# Edits to a minibinder for a bacterial DUF2130 protein

The target is a bacterial DUF2130 domain-containing protein, or possibly one domain of it.

Target sequence: MNSFKEGFARNYRLASERFKTAIDEIDKTIIHLQKTKDALLSSENNLRLANNKADDLSIKKLTKNAPAVKEMFEQLKSD

Starting binder, 85 residues: PSRERQERADRVGEKLSELMLRAGSPPAIFVYSWAIYVTAVAEKKYGDLEDGDEAEAFDRLLERLDDAEDPDELFEAIEDFLEAV

Predicted structure:
Amino acid sequence: MNSFKEGFARNYRLASERFKTAIDEIDKTIIHLQKTKDALLSSENNLRLANNKADDLSIKKLTKNAPAVKEMFEQLKSD
Amino acid sequence: PSRERQERADRVGEKLSELMLRAGSPPAIFVYSWAIYVTAVAEKKYGDLEDGDEAEAFDRLLERLDDAEDPDELFEAIEDFLEAV
Repeated sequence: MNSFKEGFARNYRLASERFKTAIDEIDKTIIHLQKTKDALLSSENNLRLANNKADDLSIKKLTKNAPAVKEMFEQLKSD
Repeated sequence: PSRERQERADRVGEKLSELMLRAGSPPAIFVYSWAIYVTAVAEKKYGDLEDGDEAEAFDRLLERLDDAEDPDELFEAIEDFLEAV
């Protein structure tokens, strides 16, 4: 009776730890996939702007946006 | 001079497009697309200039983009260009 309860408690704890680990890995994968999606959307937008927008953009606007672009590049590299 | 620059910019654009299509990582794809966009804007604004600091900065950008394949080197080249103009 007591050894059965102890075996069940140990098995529950081990299973709970494995589930928590698997959930953490899934959460990391979801975050990585979302960052990848954002990078691809940003890249597609860059190409669309390059193809269509030489008339609408200036170097001043590129320089203004450069810090945000640097932040995204560094974020993508850390993943 | 400006015709030669335009031909170089076209070659750089083709190279960056090929690098981007072959890239297997989000940071590389992102930087190659950023370089294409910056080059397109800079070509429109500075491509016809005969001389001056901005024309020289753009020529340096094109040379560095033509020589480099590593995303970090490309990004640095663009940062230096935007700071110079």

All structures and binding effects here are computed rather than measured, and they may be mistaken.

1. Swapping in F30S is predicted to leave the binder with a weaker hold on the target. F30 sits on the binder's second helix, where its ring lies against the target's S42, V69, M72, F73 and L76, a mostly hydrophobic group. With serine there, the complex cannot be modelled reliably, so we have no new contacts to inspect. My reading is that a short, polar side chain leaves this greasy surface uncovered and offers little in return.

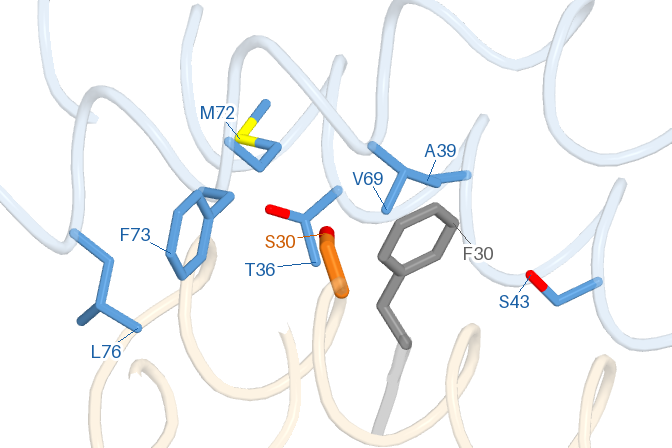
F30S is shown among target residues including V69, M72, F73 and L76, with the old side chain in gray, the new one in orange and the target's residues in blue. Throughout, dashed lines are the polar contacts of just the one model drawn; the text counts only contacts that most of the models share.

2. The Y37W variant's predicted affinity is lower than that of the best design so far, still the starting binder. Y37 lies about two turns along the same helix and meets the target's N46, L49, A50 and L62. Tryptophan keeps the aromatic character, yet the variant has no dependable placement on the target. The larger, rigid indole probably takes more room than these residues allow.

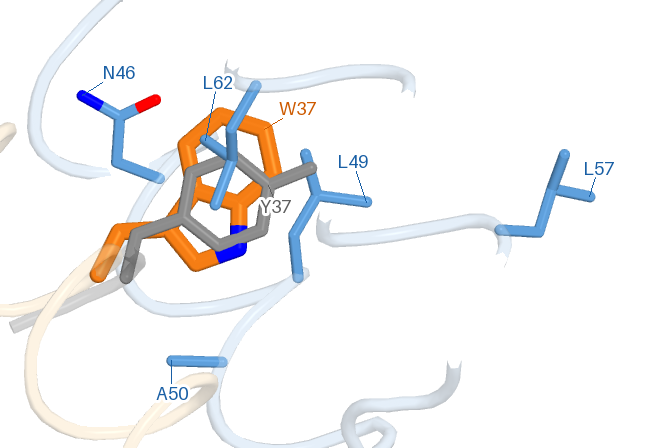
Y37W is shown with the target's N46, L49, A50, L57 and L62.

3. Adding S33H to the binder should make binding weaker, according to the prediction. The binder's S33 lies close against the target's S43, N46 and L47 and forms a hydrogen bond with N46. With histidine, the docking becomes uncertain. An imidazole can make hydrogen bonds too, but it is much bigger than a hydroxyl, and I suspect the helices approach too closely here to admit it.

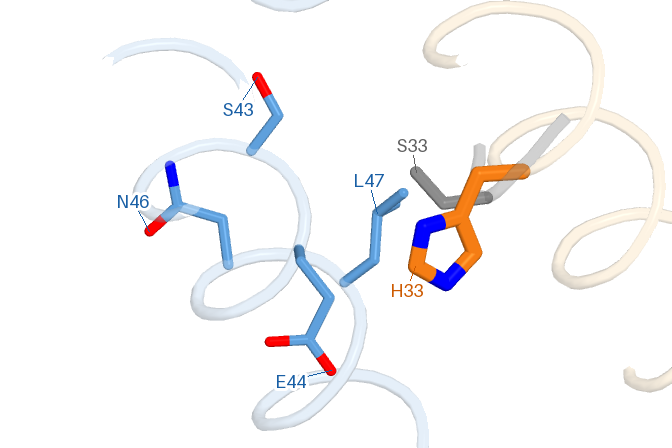
S33H is shown beside the target's S43, E44, N46 and L47.

4. The P27D variant is expected to show weaker binding than the best design so far. P27, near the start of the binder's second helix, rests against the target's F73, L76 and K77. One could imagine an aspartate pairing with that lysine, but no trustworthy complex emerges to support the idea. The likely cost is the replacement of a compact, nonpolar ring with a charge that prefers water to the company of phenylalanine and leucine.

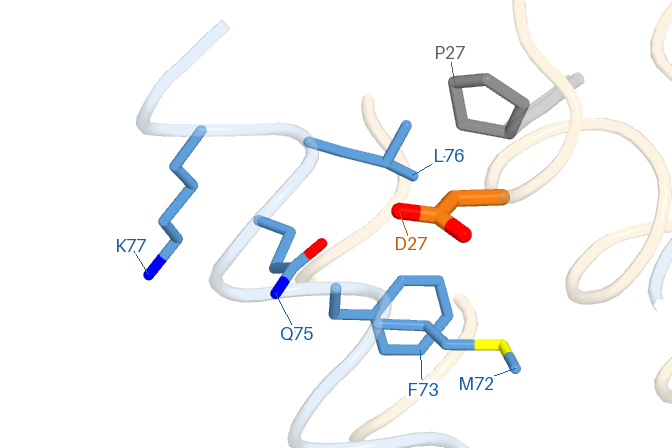
P27D is shown with target residues including F73, L76 and K77.

5. Taken alone, the P26H variant may well bind less tightly than the best design so far, the prediction suggests. The binder's P26 has only a modest contact, with the target's T36, yet with histidine the model cannot settle on a binding position. That contact hardly explains the result. Proline restricts the backbone and suits the beginning of a helix, so its value may lie in shaping this end of the binder.

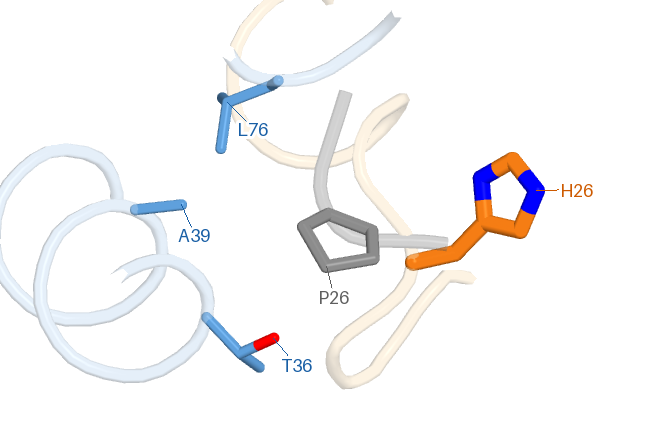
P26H is shown near the target's T36, A39 and L76, with the variant superimposed on the earlier design's pose.

6. Computed affinity following D10E turns out essentially unchanged. Position 10 is on the binder's first helix, and neither aspartate nor glutamate makes a lasting contact with the target. Keeping the charge and adding a methylene away from the interface presumably changes little that the target encounters. The edit is not carried forward.

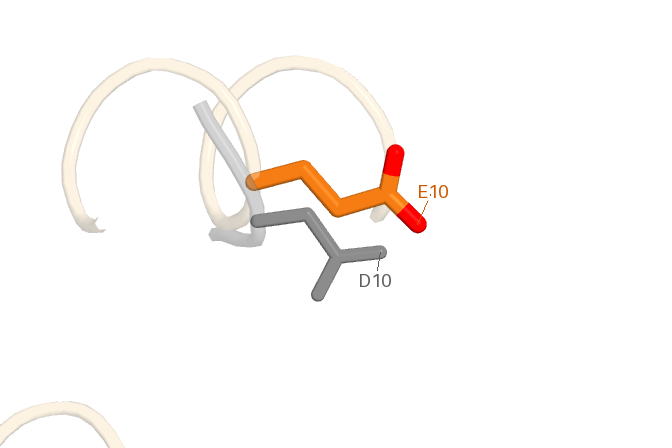
D10E is shown in close-up, with no target residue near enough to be drawn.

7. Swapping in F75W is expected to make this a weaker binder of the target. F75 belongs to the binder's fourth helix and lies against the target's V69, K70 and F73, sharing V69 and F73 with the binder's F30. The tryptophan variant yields no reliable bound structure. Phenylalanine seems well matched to this space, and the broader indole, with its polar NH, may not fit without disturbing its neighbours.

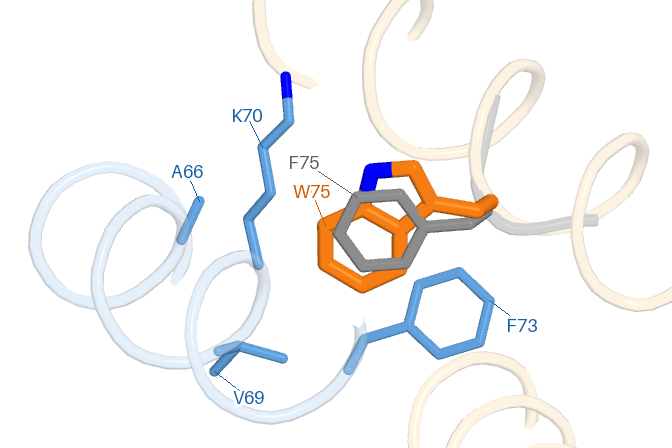
F75W is shown with the target's A66, V69, K70 and F73.

8. The F30V variant's predicted affinity is about the same as that of the best design so far. Valine keeps the contact with the target's M72 and adds one with A39, but gives up S42, V69, F73 and L76. Elsewhere, the binder's P26 reaches the target's L76 and the binder's W34 reaches the target's A66. Against that, the binder's S33 loses its hydrogen bond to the target's N46, and the binder's D72 comes near the similarly charged target residue E74. These shifts may roughly cancel. Set beside serine, valine suggests that position 30 needs hydrophobic character but can do without a ring. The starting binder stays in place.

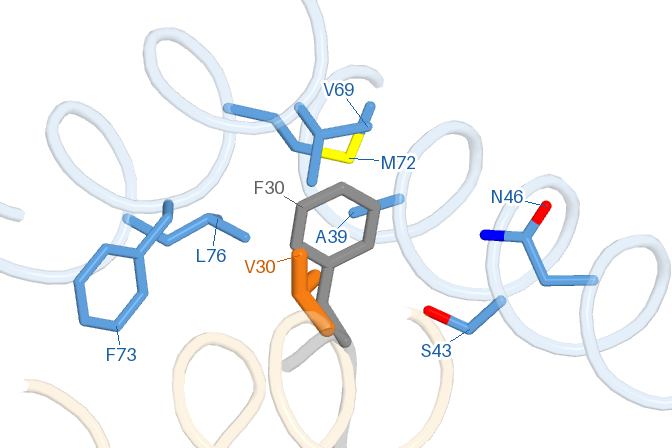
F30V is shown among target residues including A39, V69, M72 and F73.

9. Adding F30L to the binder should make binding tighter, by the prediction. Leucine holds on to the target's V69, M72 and F73 while letting go of S42 and L76. The binder's W34 again picks up the target's A66, and this time the hydrogen bond from the binder's S33 to the target's N46 survives. Leucine reaches farther than valine, is more flexible than phenylalanine and is comfortable in a helix. I infer that it covers the heart of the hydrophobic patch while letting its neighbours settle. F30L is carried forward and becomes the best design so far.

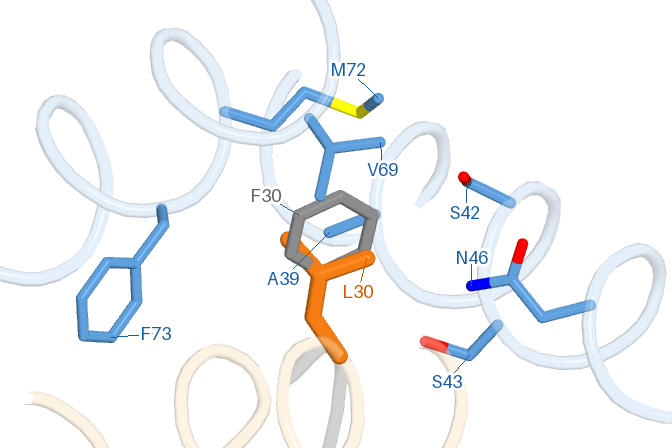
F30L is shown among target residues including S42, V69, M72 and F73.

10. The P26K variant is predicted to show much weaker binding than the best design so far, which now carries L30. The binder's proline still touches the target's T36, and with lysine there is no credible docked arrangement. Histidine and lysine differ considerably in shape and charge, but both are larger and more polar than proline, and both release its backbone constraint. Either the compact contact or the local geometry could be what matters, and these variants do not separate them.

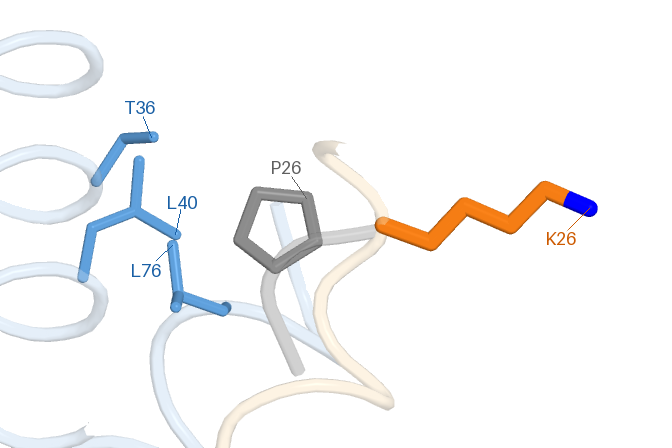
P26K is shown near the target's T36, L40 and L76, with the variant superimposed on the earlier design's pose.

11. On its own, S33V is modelled as binding far less tightly than the best design so far. The binder's serine nestles against the target's S43 and L47 and hydrogen-bonds to N46, whereas the valine variant cannot be placed with any assurance. Valine might look a reasonable partner for L47, but it has no hydroxyl and it branches right next to the backbone. Together with the histidine result, this suggests a site that wants a very small side chain, probably a polar one.

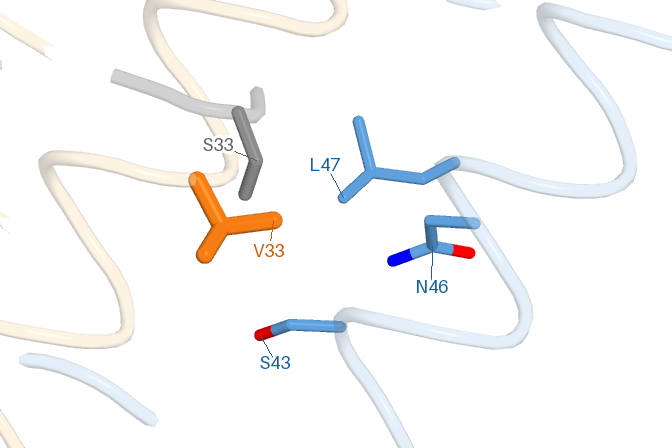
S33V is shown beside the target's S43, N46 and L47.

12. Predicted affinity following K44L turns out much lower. K44 lies toward the far end of the binder's second helix and, in the best design so far, touches the target's loop residue L57. Leucine against leucine sounds favorable, but the modelled complex becomes unreliable, and that contact alone does not explain why. In the starting design, this lysine formed a salt bridge with the target's D55 and a hydrogen bond to the backbone of A54. Its reach and positive charge may therefore suit this part of the target in a way leucine cannot.

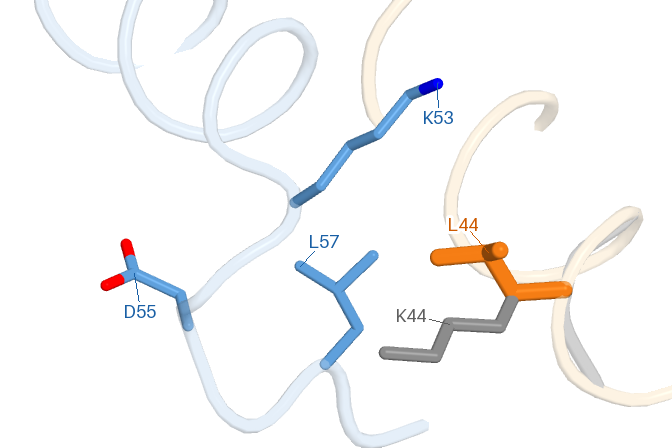
K44L is shown near the target's K53, D55 and L57, with the variant superimposed on the earlier design's pose.

13. Swapping in V41N is predicted to leave a far weaker binder. V41, on the binder's second helix, fits against the target's L57, S58, I59 and L62, where a loop runs into a helix. With asparagine, no well-defined binding mode remains. The two side chains are not very different in size, so polarity is the likelier problem: an amide among leucines and an isoleucine would give up water and find few hydrogen-bond partners.

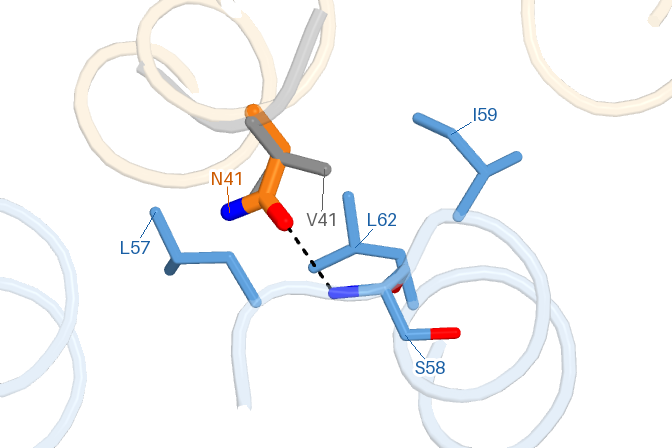
V41N is shown with the target's L57, S58, I59 and L62.

14. The S33H variant, made this time on the L30 design, has a predicted affinity far below that of the best design so far. The edit again removes the binder serine that lies against the target's S43 and L47 and bonds to N46, and again the docking is unresolved. Shrinking the binder's residue 30, a turn away, apparently makes no room for a ring at position 33.

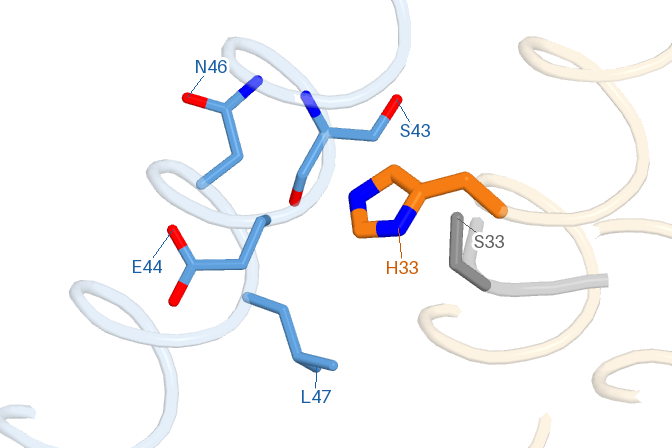
S33H in the L30 design is shown beside the target's S43, E44, N46 and L47.

15. Adding F75R to the binder should weaken binding greatly, according to the prediction. The binder's phenylalanine covers the target's V69, K70 and F73, and the arginine variant has no convincing position on the target. Arginine would bring a positive charge close to the target's K70 while removing a nonpolar ring from V69 and F73. Since tryptophan also fared poorly, the site seems to select for both hydrophobicity and a size close to phenylalanine's.

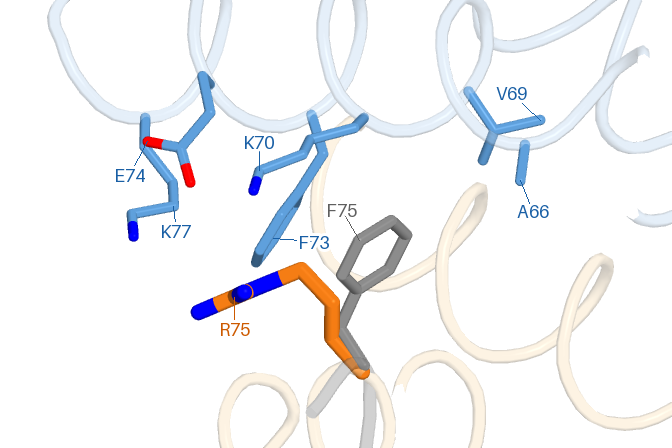
F75R is shown near target residues including V69, K70 and F73, with the variant superimposed on the earlier design's pose.

16. The V31A variant is expected to show stronger binding than the best design so far. The binder's residue 31 touches the target's F73 both as valine and as alanine, so the contacts do not account for the gain. Alanine favors a helix more than the branched valine does, and its smaller size may ease the fit around F73, which the binder's P27, L30, P71 and F75 also approach. V31A is carried forward with F30L.

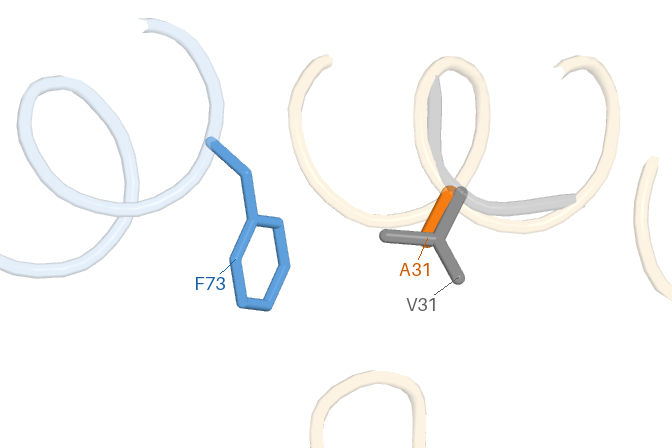
V31A is shown next to the target's F73.

17. Taken alone, the Y37L edit is predicted to give tighter binding than the best design so far. Leucine keeps the tyrosine's contacts with the target's N46, L49, A50 and L62, though it loses a hydrogen bond that the tyrosine makes in that design to the backbone of the target's D56. Farther along the helix, the binder's V41 gains the target's A54, and the binder's K44 gains both A54 and D55. A smaller hydrophobic side chain may let this end of the helix sit closer, which would also fit the poor showing of tryptophan. The edit is kept.

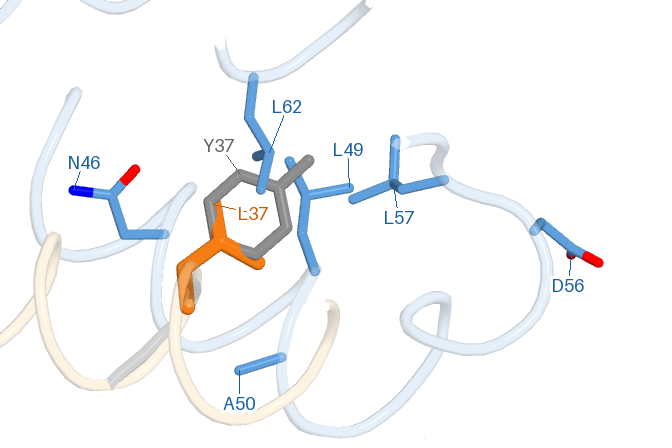
Y37L is shown with the target's N46, L49, A50, D56, L57 and L62.

The best design overall is F30L+V31A+Y37L. It is predicted to bind far better than the starting binder, and its interface is modelled with confidence.

Final sequence: PSRERQERADRVGEKLSELMLRAGSPPAILAYSWAILVTAVAEKKYGDLEDGDEAEAFDRLLERLDDAEDPDELFEAIEDFLEAV

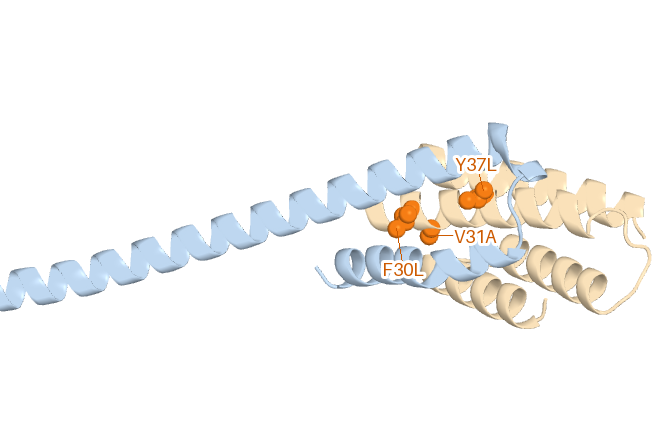
The final complex is shown with the target in pale blue, the binder in pale orange and the side chains that differ from the start as orange spheres.

The predictions favor a binder whose second helix presents modestly sized hydrophobic side chains to this target. Leucine is preferred at binder position 30, facing the target's V69, M72 and F73, and at 37, facing L49, A50 and L62. Alanine suits 31, beside the target's F73, and valine suits 41, against L57 and L62. From the binder's fourth helix, phenylalanine at 75 covers the target's V69 and F73. The binder's W34 also meets the target's L62, A66 and V69, although no edit tests it.

Around these contacts, the predictions favor keeping the binder's prolines at 26 and 27, a small serine at 33 and lysine at 44. In the final model, that serine hydrogen-bonds to the target's S43 and N46, and the lysine pairs with the target's D55. The binder's D72 and E79 form further salt bridges with the target's K77 and K70, also untested. The predictions argue against polar or charged replacements at 26, 27, 30, 41 and 75, extra bulk at 33, 37 and 75, and leucine in place of the lysine at 44.